The target is the flagellar FliJ protein from Paenibacillus.

Target sequence: MAKKEDQRIVGQIEQEEKKLQEIEERIDLYSAKARELRQMAYTLLAGEPHPDNPVKIADLQRQAHYYDSLAEQATHTERHNQLYSLNILKENAVRLRHTIIHNKAILMRNYQEVEDAKLRAAKMIEDAEQKVVDAQYLIEEQEKELLGLEGVE

Starting minibinder: MRARLKRKANNAQAQVAYYKEAFPDGDAQSLKDFIQVVKDFASQIKQQYEAAAGKEGDEETEKVYKETMAKIRELIKELEALL

Predicted complex (target, then binder):
């Protein structure tokens, strides 16, 4: 039971780690797009002057800011929430592993207690059997003595 | 390196002039966006110069670099005054 639950928790952790990786990859794509757009604005600023370029430069920077805001939003919501869920799962796995170790120690003590009980029971039986033997011997000696006394006659 | 620095500064100056013509009563956010592009441009020139200075630096190149950065800083001040 505990081994099966531990395997299920490990599978859940792997699934949630994959989801985290997908979130982080999307954040990286947003950041890369923002960087690309800023490079385009830089190229226009440094390149051949043209009356249309200021509008294009401003628009590229606005788009870059939008993608940065998407990355920031995903970081503070999706990534944060996923890390929180993953931390709870990992804490649960740690607690379960400690419970299993504790229960295994109890099991070992119980096995020893059973063996000790068997030894005590065997000794009790041996002692009781010896009392029977001792009593039989005593009675036999007394009966011989009695026969000796009565045989006179 | 010196020729590239001068060209970048001159091109940026012309673009700022075009910006002022295009947006005489421009939207404050558009102006802030443009100013940030010019600030990022200055930062990239600084990084490129610092990366190259140990191998290609001399006194004349440093002079042109300082003049270029001063011009770009002045362009930023001009744009910020419009806010």
């Amino acid at each position: 039971m505990a081994k099966k639950e531990d395997q299920r928790i490990v599978g859940q952790i792997e699934q949630e780690e994959k989801k985290l990786q997908e979130i982080e990859e999307r954040i990286d794509l947003y950041s890369a797009k923002a960087r690309e757009l800023r490079q385009m604005a830089y190229t226009l600023l440094a390149g051949e002057p043209h009356p249309d370029n200021p509008v294009k430069i401003a628009d590229l920077q606005r788009q870059a800011h939008y993608y940065d805001s998407l990355a920031e939003q995903a970081t503070h919501t999706e990534r944060h929430n996923q890390l929180y869920s993953l931390n709870i799962l990992k804490e649960n796995a740690v607690r379960l592993r400690h419970t299993i170790i504790h229960n295994k120690a109890i099991l070992m003590r119980n096995y020893q207690e059973v063996e000790d009980a068997k030894l005590r029971a065997a000794k009790m039986i041996e002692d009781a059997e010896q009392k029977v033997v001792d009593a039989q011997y005593l009675i036999e000696e007394q009966e011989k003595e009695l026969l000796g006394l009565e045989g006179v006659e | 390196m010196r020729a590239r620095l001068k060209r970048k500064a001159n091109n940026a100056q012309a673009q700022v002039a075009y910006y002022k013509e295009a947006f005489p009563d421009g939207d404050a956010q558009s102006l802030k966006d443009f100013i940030q592009v010019v600030k990022d441009f200055a930062s990239q020139i600084k990084q490129q110069y610092e990366a190259a200075a140990g191998k290609e630096g001399d006194e004349e190149t440093e002079k042109v670099y300082k003049e270029t950065m001063a011009k770009i800083r002045e362009l930023i001040k001009e744009l910020e005054a419009l806010l």

All structures and changes in binding described here are computational predictions, and none has been confirmed by measurement.

The first candidate, Y18E in the binder's first helix, scores below the starting design. The tyrosine rests against the target's loop residues P49, H50 and P51, and against P54 in the following helix. With glutamate, the binder cannot be placed reliably, so there are no new contacts to compare. A charged side chain may be a poor substitute for a ring on this proline-rich surface.

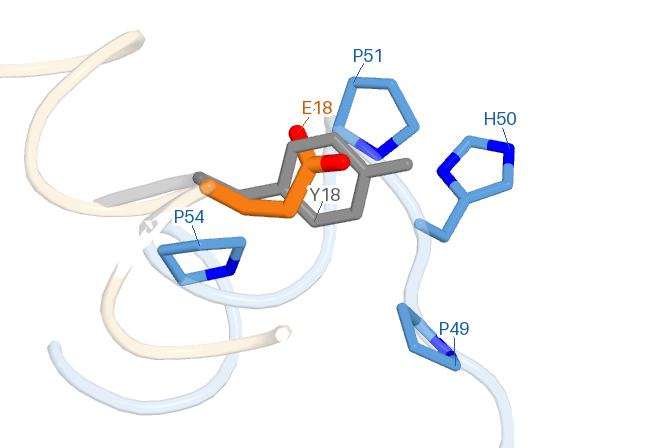
Y18E beside target P49, H50, P51 and P54, with the old side chain in gray, the new one in orange and target residues in blue. Only one of the repeated predictions is pictured each time, with dashes for its possible hydrogen bonds; the text counts only contacts that most of the models share.

With Y18R, predicted binding is also reduced, and the binder's position is again uncertain. Since both charges fare poorly, the loss of the tyrosine ring against the target's prolines is a likelier cause than the sign of the charge. Y18 stays.

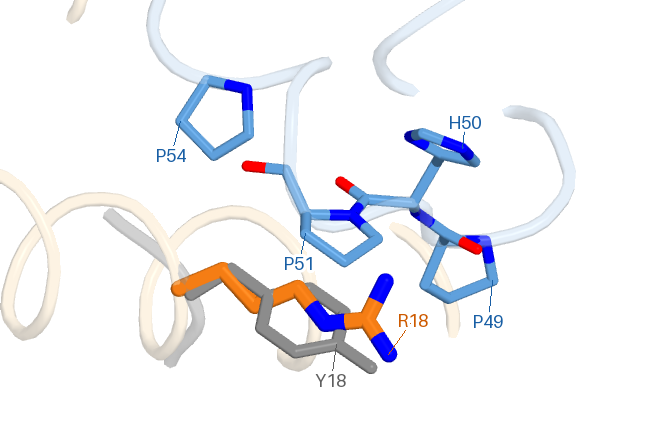
Y18R with target P49, H50, P51 and P54.

D33W, in the binder's second helix, is predicted to improve binding greatly. The aspartate touches target Q61 and forms a salt bridge with R62. Tryptophan gives up that charge pair but lies along the target helix, meeting A58 and H65 as well as Q61 and R62. Covering this stretch with a broad ring is probably worth more than a salt bridge that competes with water. This candidate becomes the working design.

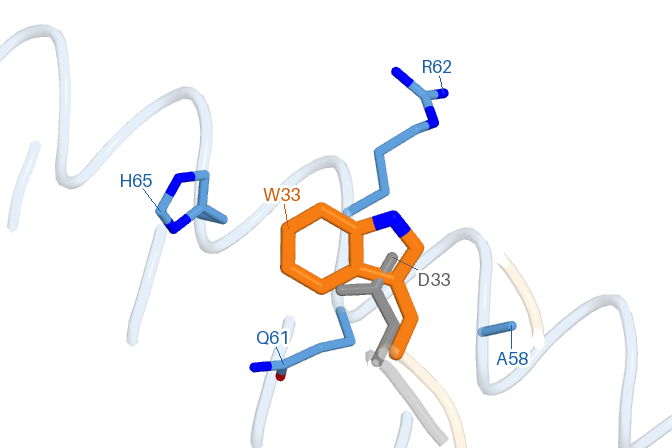
D33W with target A58, Q61, R62 and H65.

Y18A is predicted to be harmful. Alanine still reaches target P54 but loses the tyrosine's contacts with P49, H50 and P51, and binder N11 also parts from P49. Binder Q15 gains a hydrogen bond to the backbone of target E48, apparently too little to make up for uncovering the loop. The mutation is dropped.

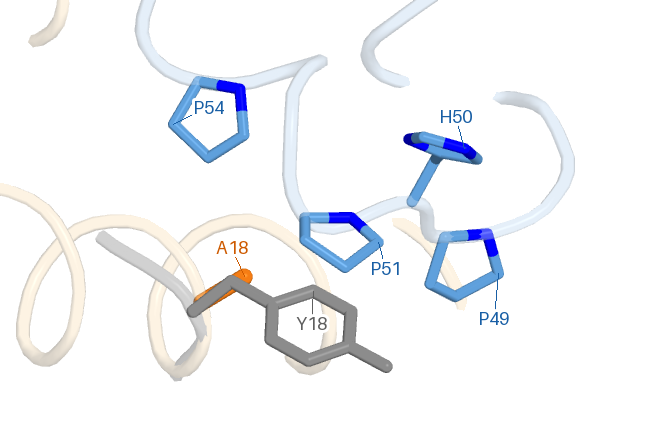
Y18A with target P49, H50, P51 and P54.

Next, A12I in the first helix scores above the working design and is kept. Both alanine and isoleucine touch target L45, and binder F34 now meets that leucine too. The larger hydrocarbon side chain plausibly fills out the hydrophobic cluster around it.

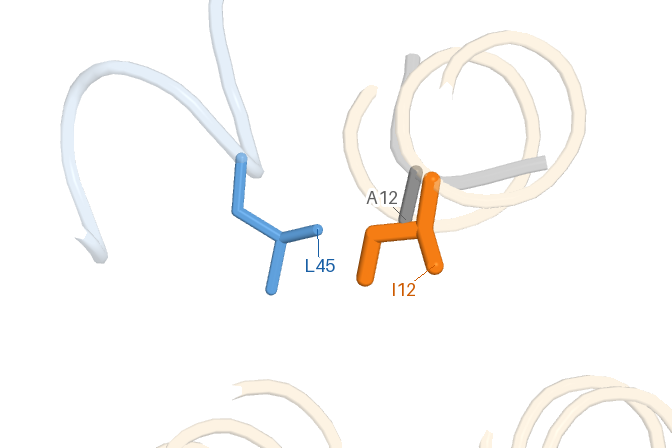
A12I with target L45.

F34M, in the second helix, is predicted to be very damaging. Phenylalanine spans target L45, P54 and I57, whereas methionine retains only I57. Binder Q15 also loses a hydrogen bond to the backbone of target G47. Methionine is hydrophobic too, but its thin, flexible chain seems unable to fill the space as the ring does, and F34 remains.

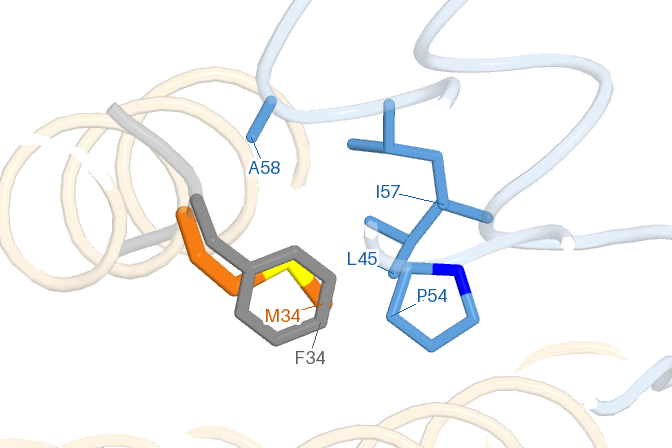
F34M with target L45, P54, I57 and A58.

Y18E returns, now alongside W33 and I12, and is predicted to impair binding. This time the contacts can be read: glutamate reaches target P49, H50 and P54 but misses P51, and binder N11 loses touch with P49. Even where it reaches, a carboxylate probably suits the nonpolar proline rings less well than tyrosine does.

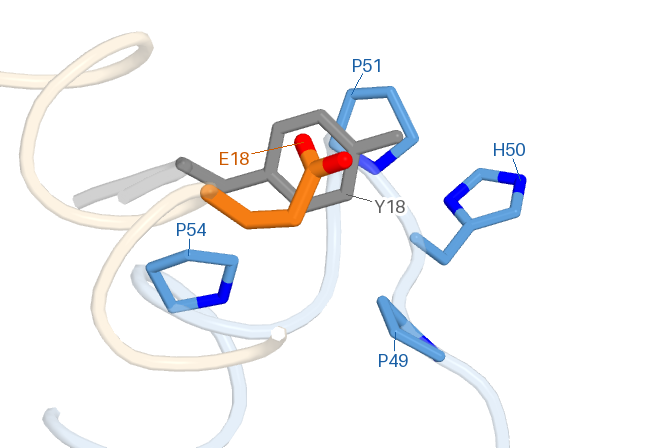
Y18E in the updated design, with target P49, H50, P51 and P54.

V38I leaves predicted binding essentially unchanged. Either side chain touches target L45 from the second helix, but with isoleucine, binder F34 loses its own contact with that leucine. The extra carbon may simply redistribute the packing, and the working design keeps valine.

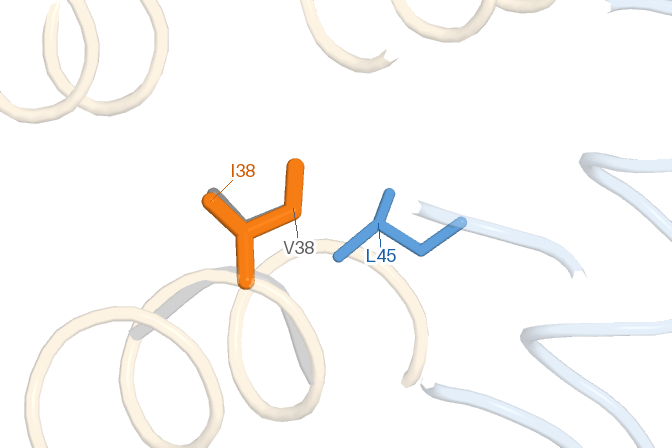
V38I with target L45.

The W33E candidate scores far below the working design. Of the tryptophan's partners on the target, A58, Q61, R62 and H65, glutamate holds on to Q61 alone. It also fails to recover the salt bridge that the original aspartate made with R62, so there appears to be nothing to offset the lost surface.

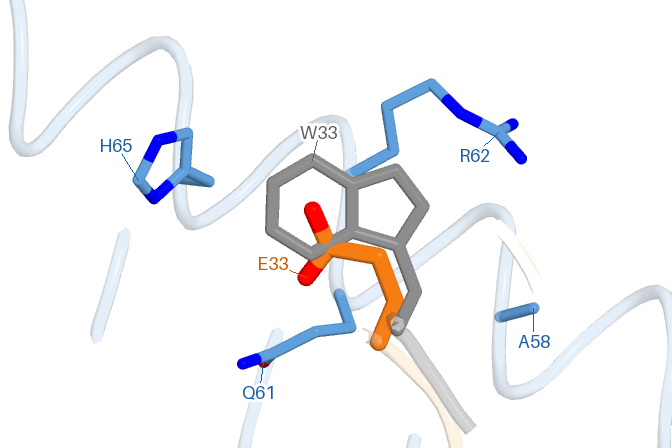
W33E with target A58, Q61, R62 and H65.

With Q15E in the first helix, predicted binding is sharply reduced. Glutamine forms hydrogen bonds to the backbone of target L44, L45 and G47. Glutamate stays against L45 and P49 but bonds instead to N53 and the backbone of H50. The side chains are almost the same shape, yet only the amide can donate hydrogen bonds to backbone carbonyls. Losing that ability is the likely cost, and Q15 is retained.

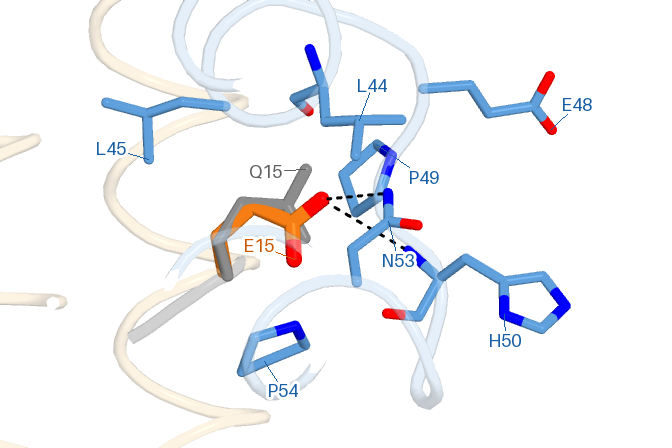
Q15E with target L44, L45, E48, P49, H50, N53 and P54.

W33Q is predicted to be harmful, though less so than W33E. Glutamine preserves the contacts with target A58, Q61 and R62 but falls short of H65. The order of tryptophan, then glutamine, then glutamate suggests that this position rewards broad coverage of the target helix. W33 stays.

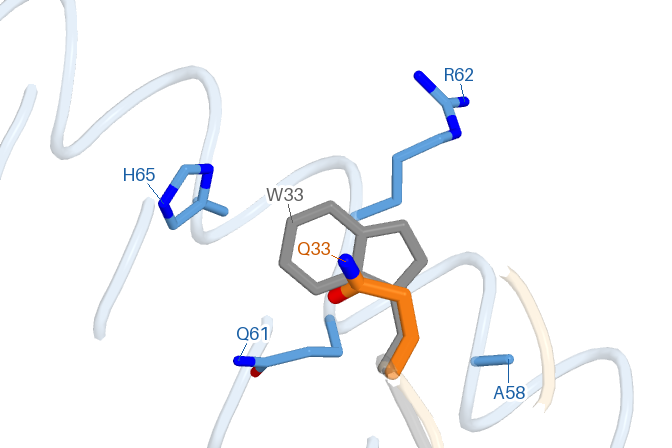
W33Q with target A58, Q61, R62 and H65.

Q15L is predicted to impair binding severely. No dependable bound arrangement emerges, so the leucine's contacts are unknown. Its side chain cannot form glutamine's hydrogen bonds to the target backbone, which fits the idea that this position needs a donor.

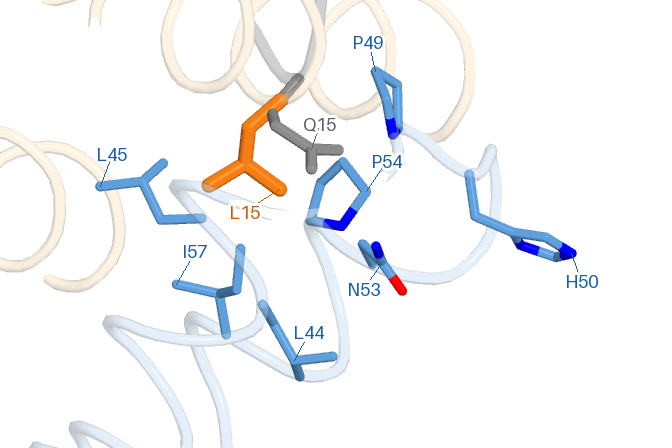
Q15L laid onto the earlier design's pose, with target L44, L45, P49, H50, N53, P54 and I57.

Y18H is predicted to be tolerated, scoring about level with the working design. Histidine meets target P49, H50, P51 and P54 just as tyrosine does, which suggests that a flat aromatic face matters more than the hydroxyl group. With no clear gain, tyrosine is carried forward.

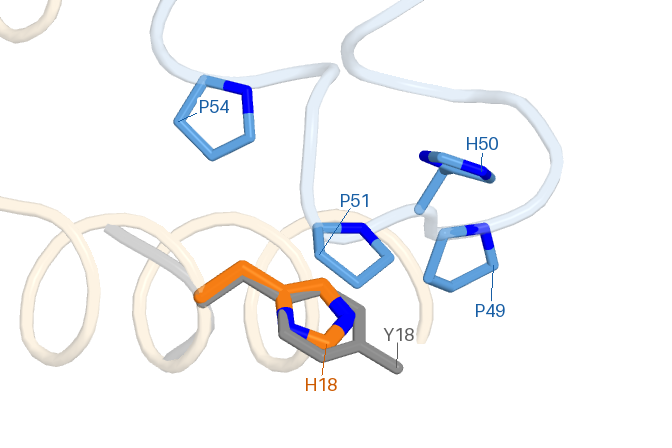
Y18H with target P49, H50, P51 and P54.

At the neighboring position, Y19M is predicted to be advantageous and joins the working design. Tyrosine and methionine each touch only target P54, so the contacts do not explain the gain. The flexible methionine may settle against the proline more easily.

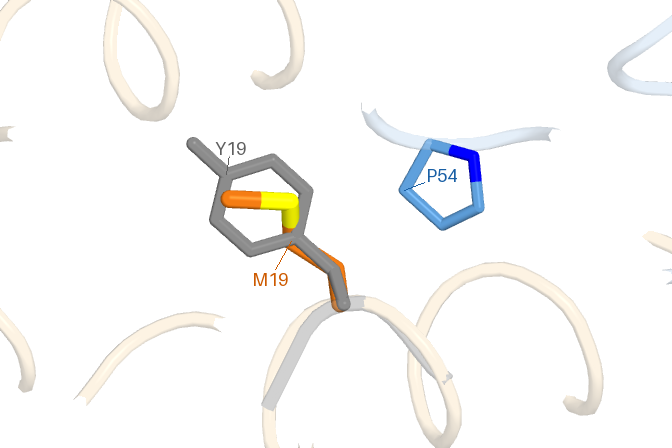
Y19M with target P54.

F41M, in the second helix, is predicted to be harmless but offers no clear benefit. Methionine maintains the phenylalanine's contacts with target Y42 and L45 while letting go of A46. This position seems less demanding about hydrophobic shape than binder position 34. The working design keeps F41.

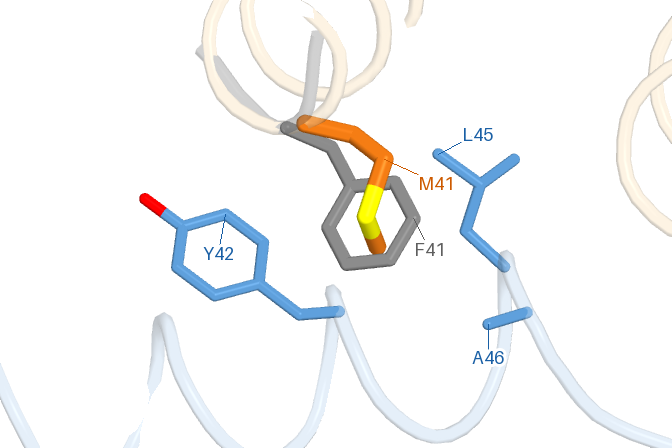
F41M with target Y42, L45 and A46.

The Y18V candidate scores below the working design. Valine touches target P51 and P54 but no longer covers P49 or H50. Binder N11 also loses P49, and binder Q15 loses its hydrogen bond to the target's G47 backbone. A short hydrophobic side chain appears to be no replacement for a ring that spans the loop.

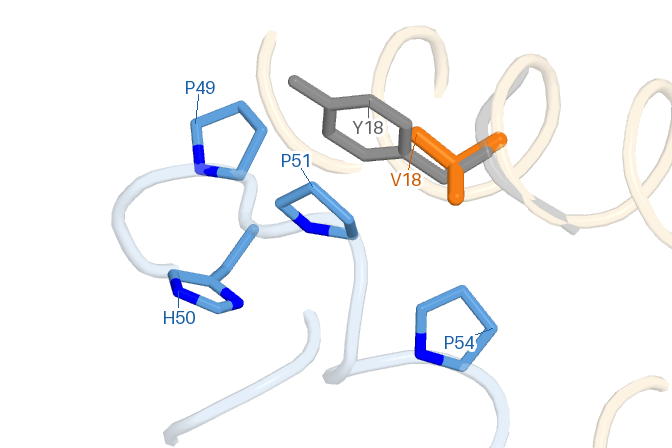
Y18V with target P49, H50, P51 and P54.

With D40E in the second helix, predicted binding is about the same. Aspartate simply leans on target Y42. The longer glutamate adds a salt bridge to target R38 and hydrogen bonds to Y42 and Q61, and binder Q36 also bonds to Q61. These polar links may only repay the cost of shedding water and fixing flexible side chains in place. The mutation is not adopted.

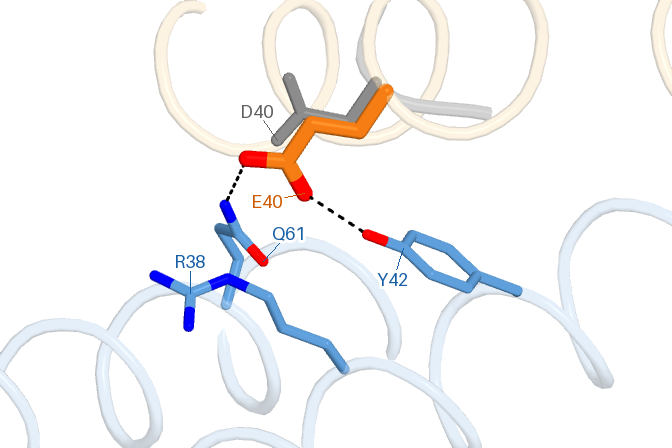
D40E with target R38, Y42 and Q61.

V37F, also in the second helix, is predicted to be damaging. Valine sits among target A41, Y42, I57 and Q61, and phenylalanine adds L45 to these. Binder N11 gains a contact with L45 too, and binder D40 a hydrogen bond to Q61. However, N11 no longer rests on target A46 and loses its hydrogen bonds to the backbone of A46 and G47. The bulky ring may shift the binder enough to disturb the first helix's fit, and V37 stays.

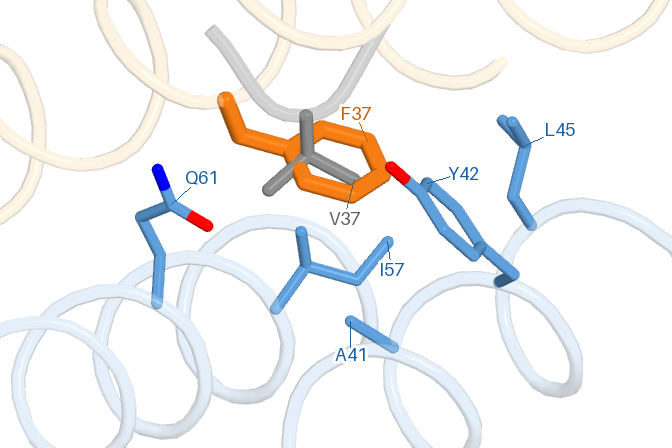
V37F with target A41, Y42, L45, I57 and Q61.

The best design overall carries A12I, Y19M and D33W. It scores far above the starting design, and its interface is predicted with confidence.

Final sequence: MRARLKRKANNIQAQVAYMKEAFPDGDAQSLKWFIQVVKDFASQIKQQYEAAAGKEGDEETEKVYKETMAKIRELIKELEALL

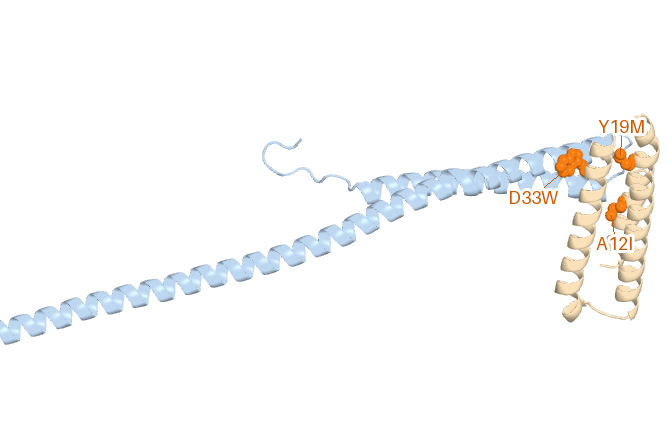
The final complex, with the target in pale blue, the binder in pale orange and the side chains changed by A12I, Y19M and D33W as orange spheres.

Against this target, the predictions favor a binder that surrounds the hydrophobic patch at L45, P54 and I57. On the binder, that means isoleucine at 12, methionine at 19, a phenylalanine ring at 34 and a compact valine at 37, with some latitude for isoleucine at 38 or methionine at 41. They also favor broad rings on either side: tryptophan at 33 along the target helix from A58 to H65, and tyrosine or histidine at 18 against the proline-rich loop. Hydrogen bonds to the target backbone appear to anchor the first helix, through the amide of Q15 and probably that of N11, although N11 itself is never mutated.

The changes to avoid, by the same predictions, are charged or short side chains at 18, loss of the amide at 15, smaller polar or acidic residues at 33, methionine at 34 and a bulky ring at 37. Extra contacts alone are not enough: added polar links at 40 bring no clear predicted gain, and added packing at 37 comes at the expense of hydrogen bonds to the target backbone.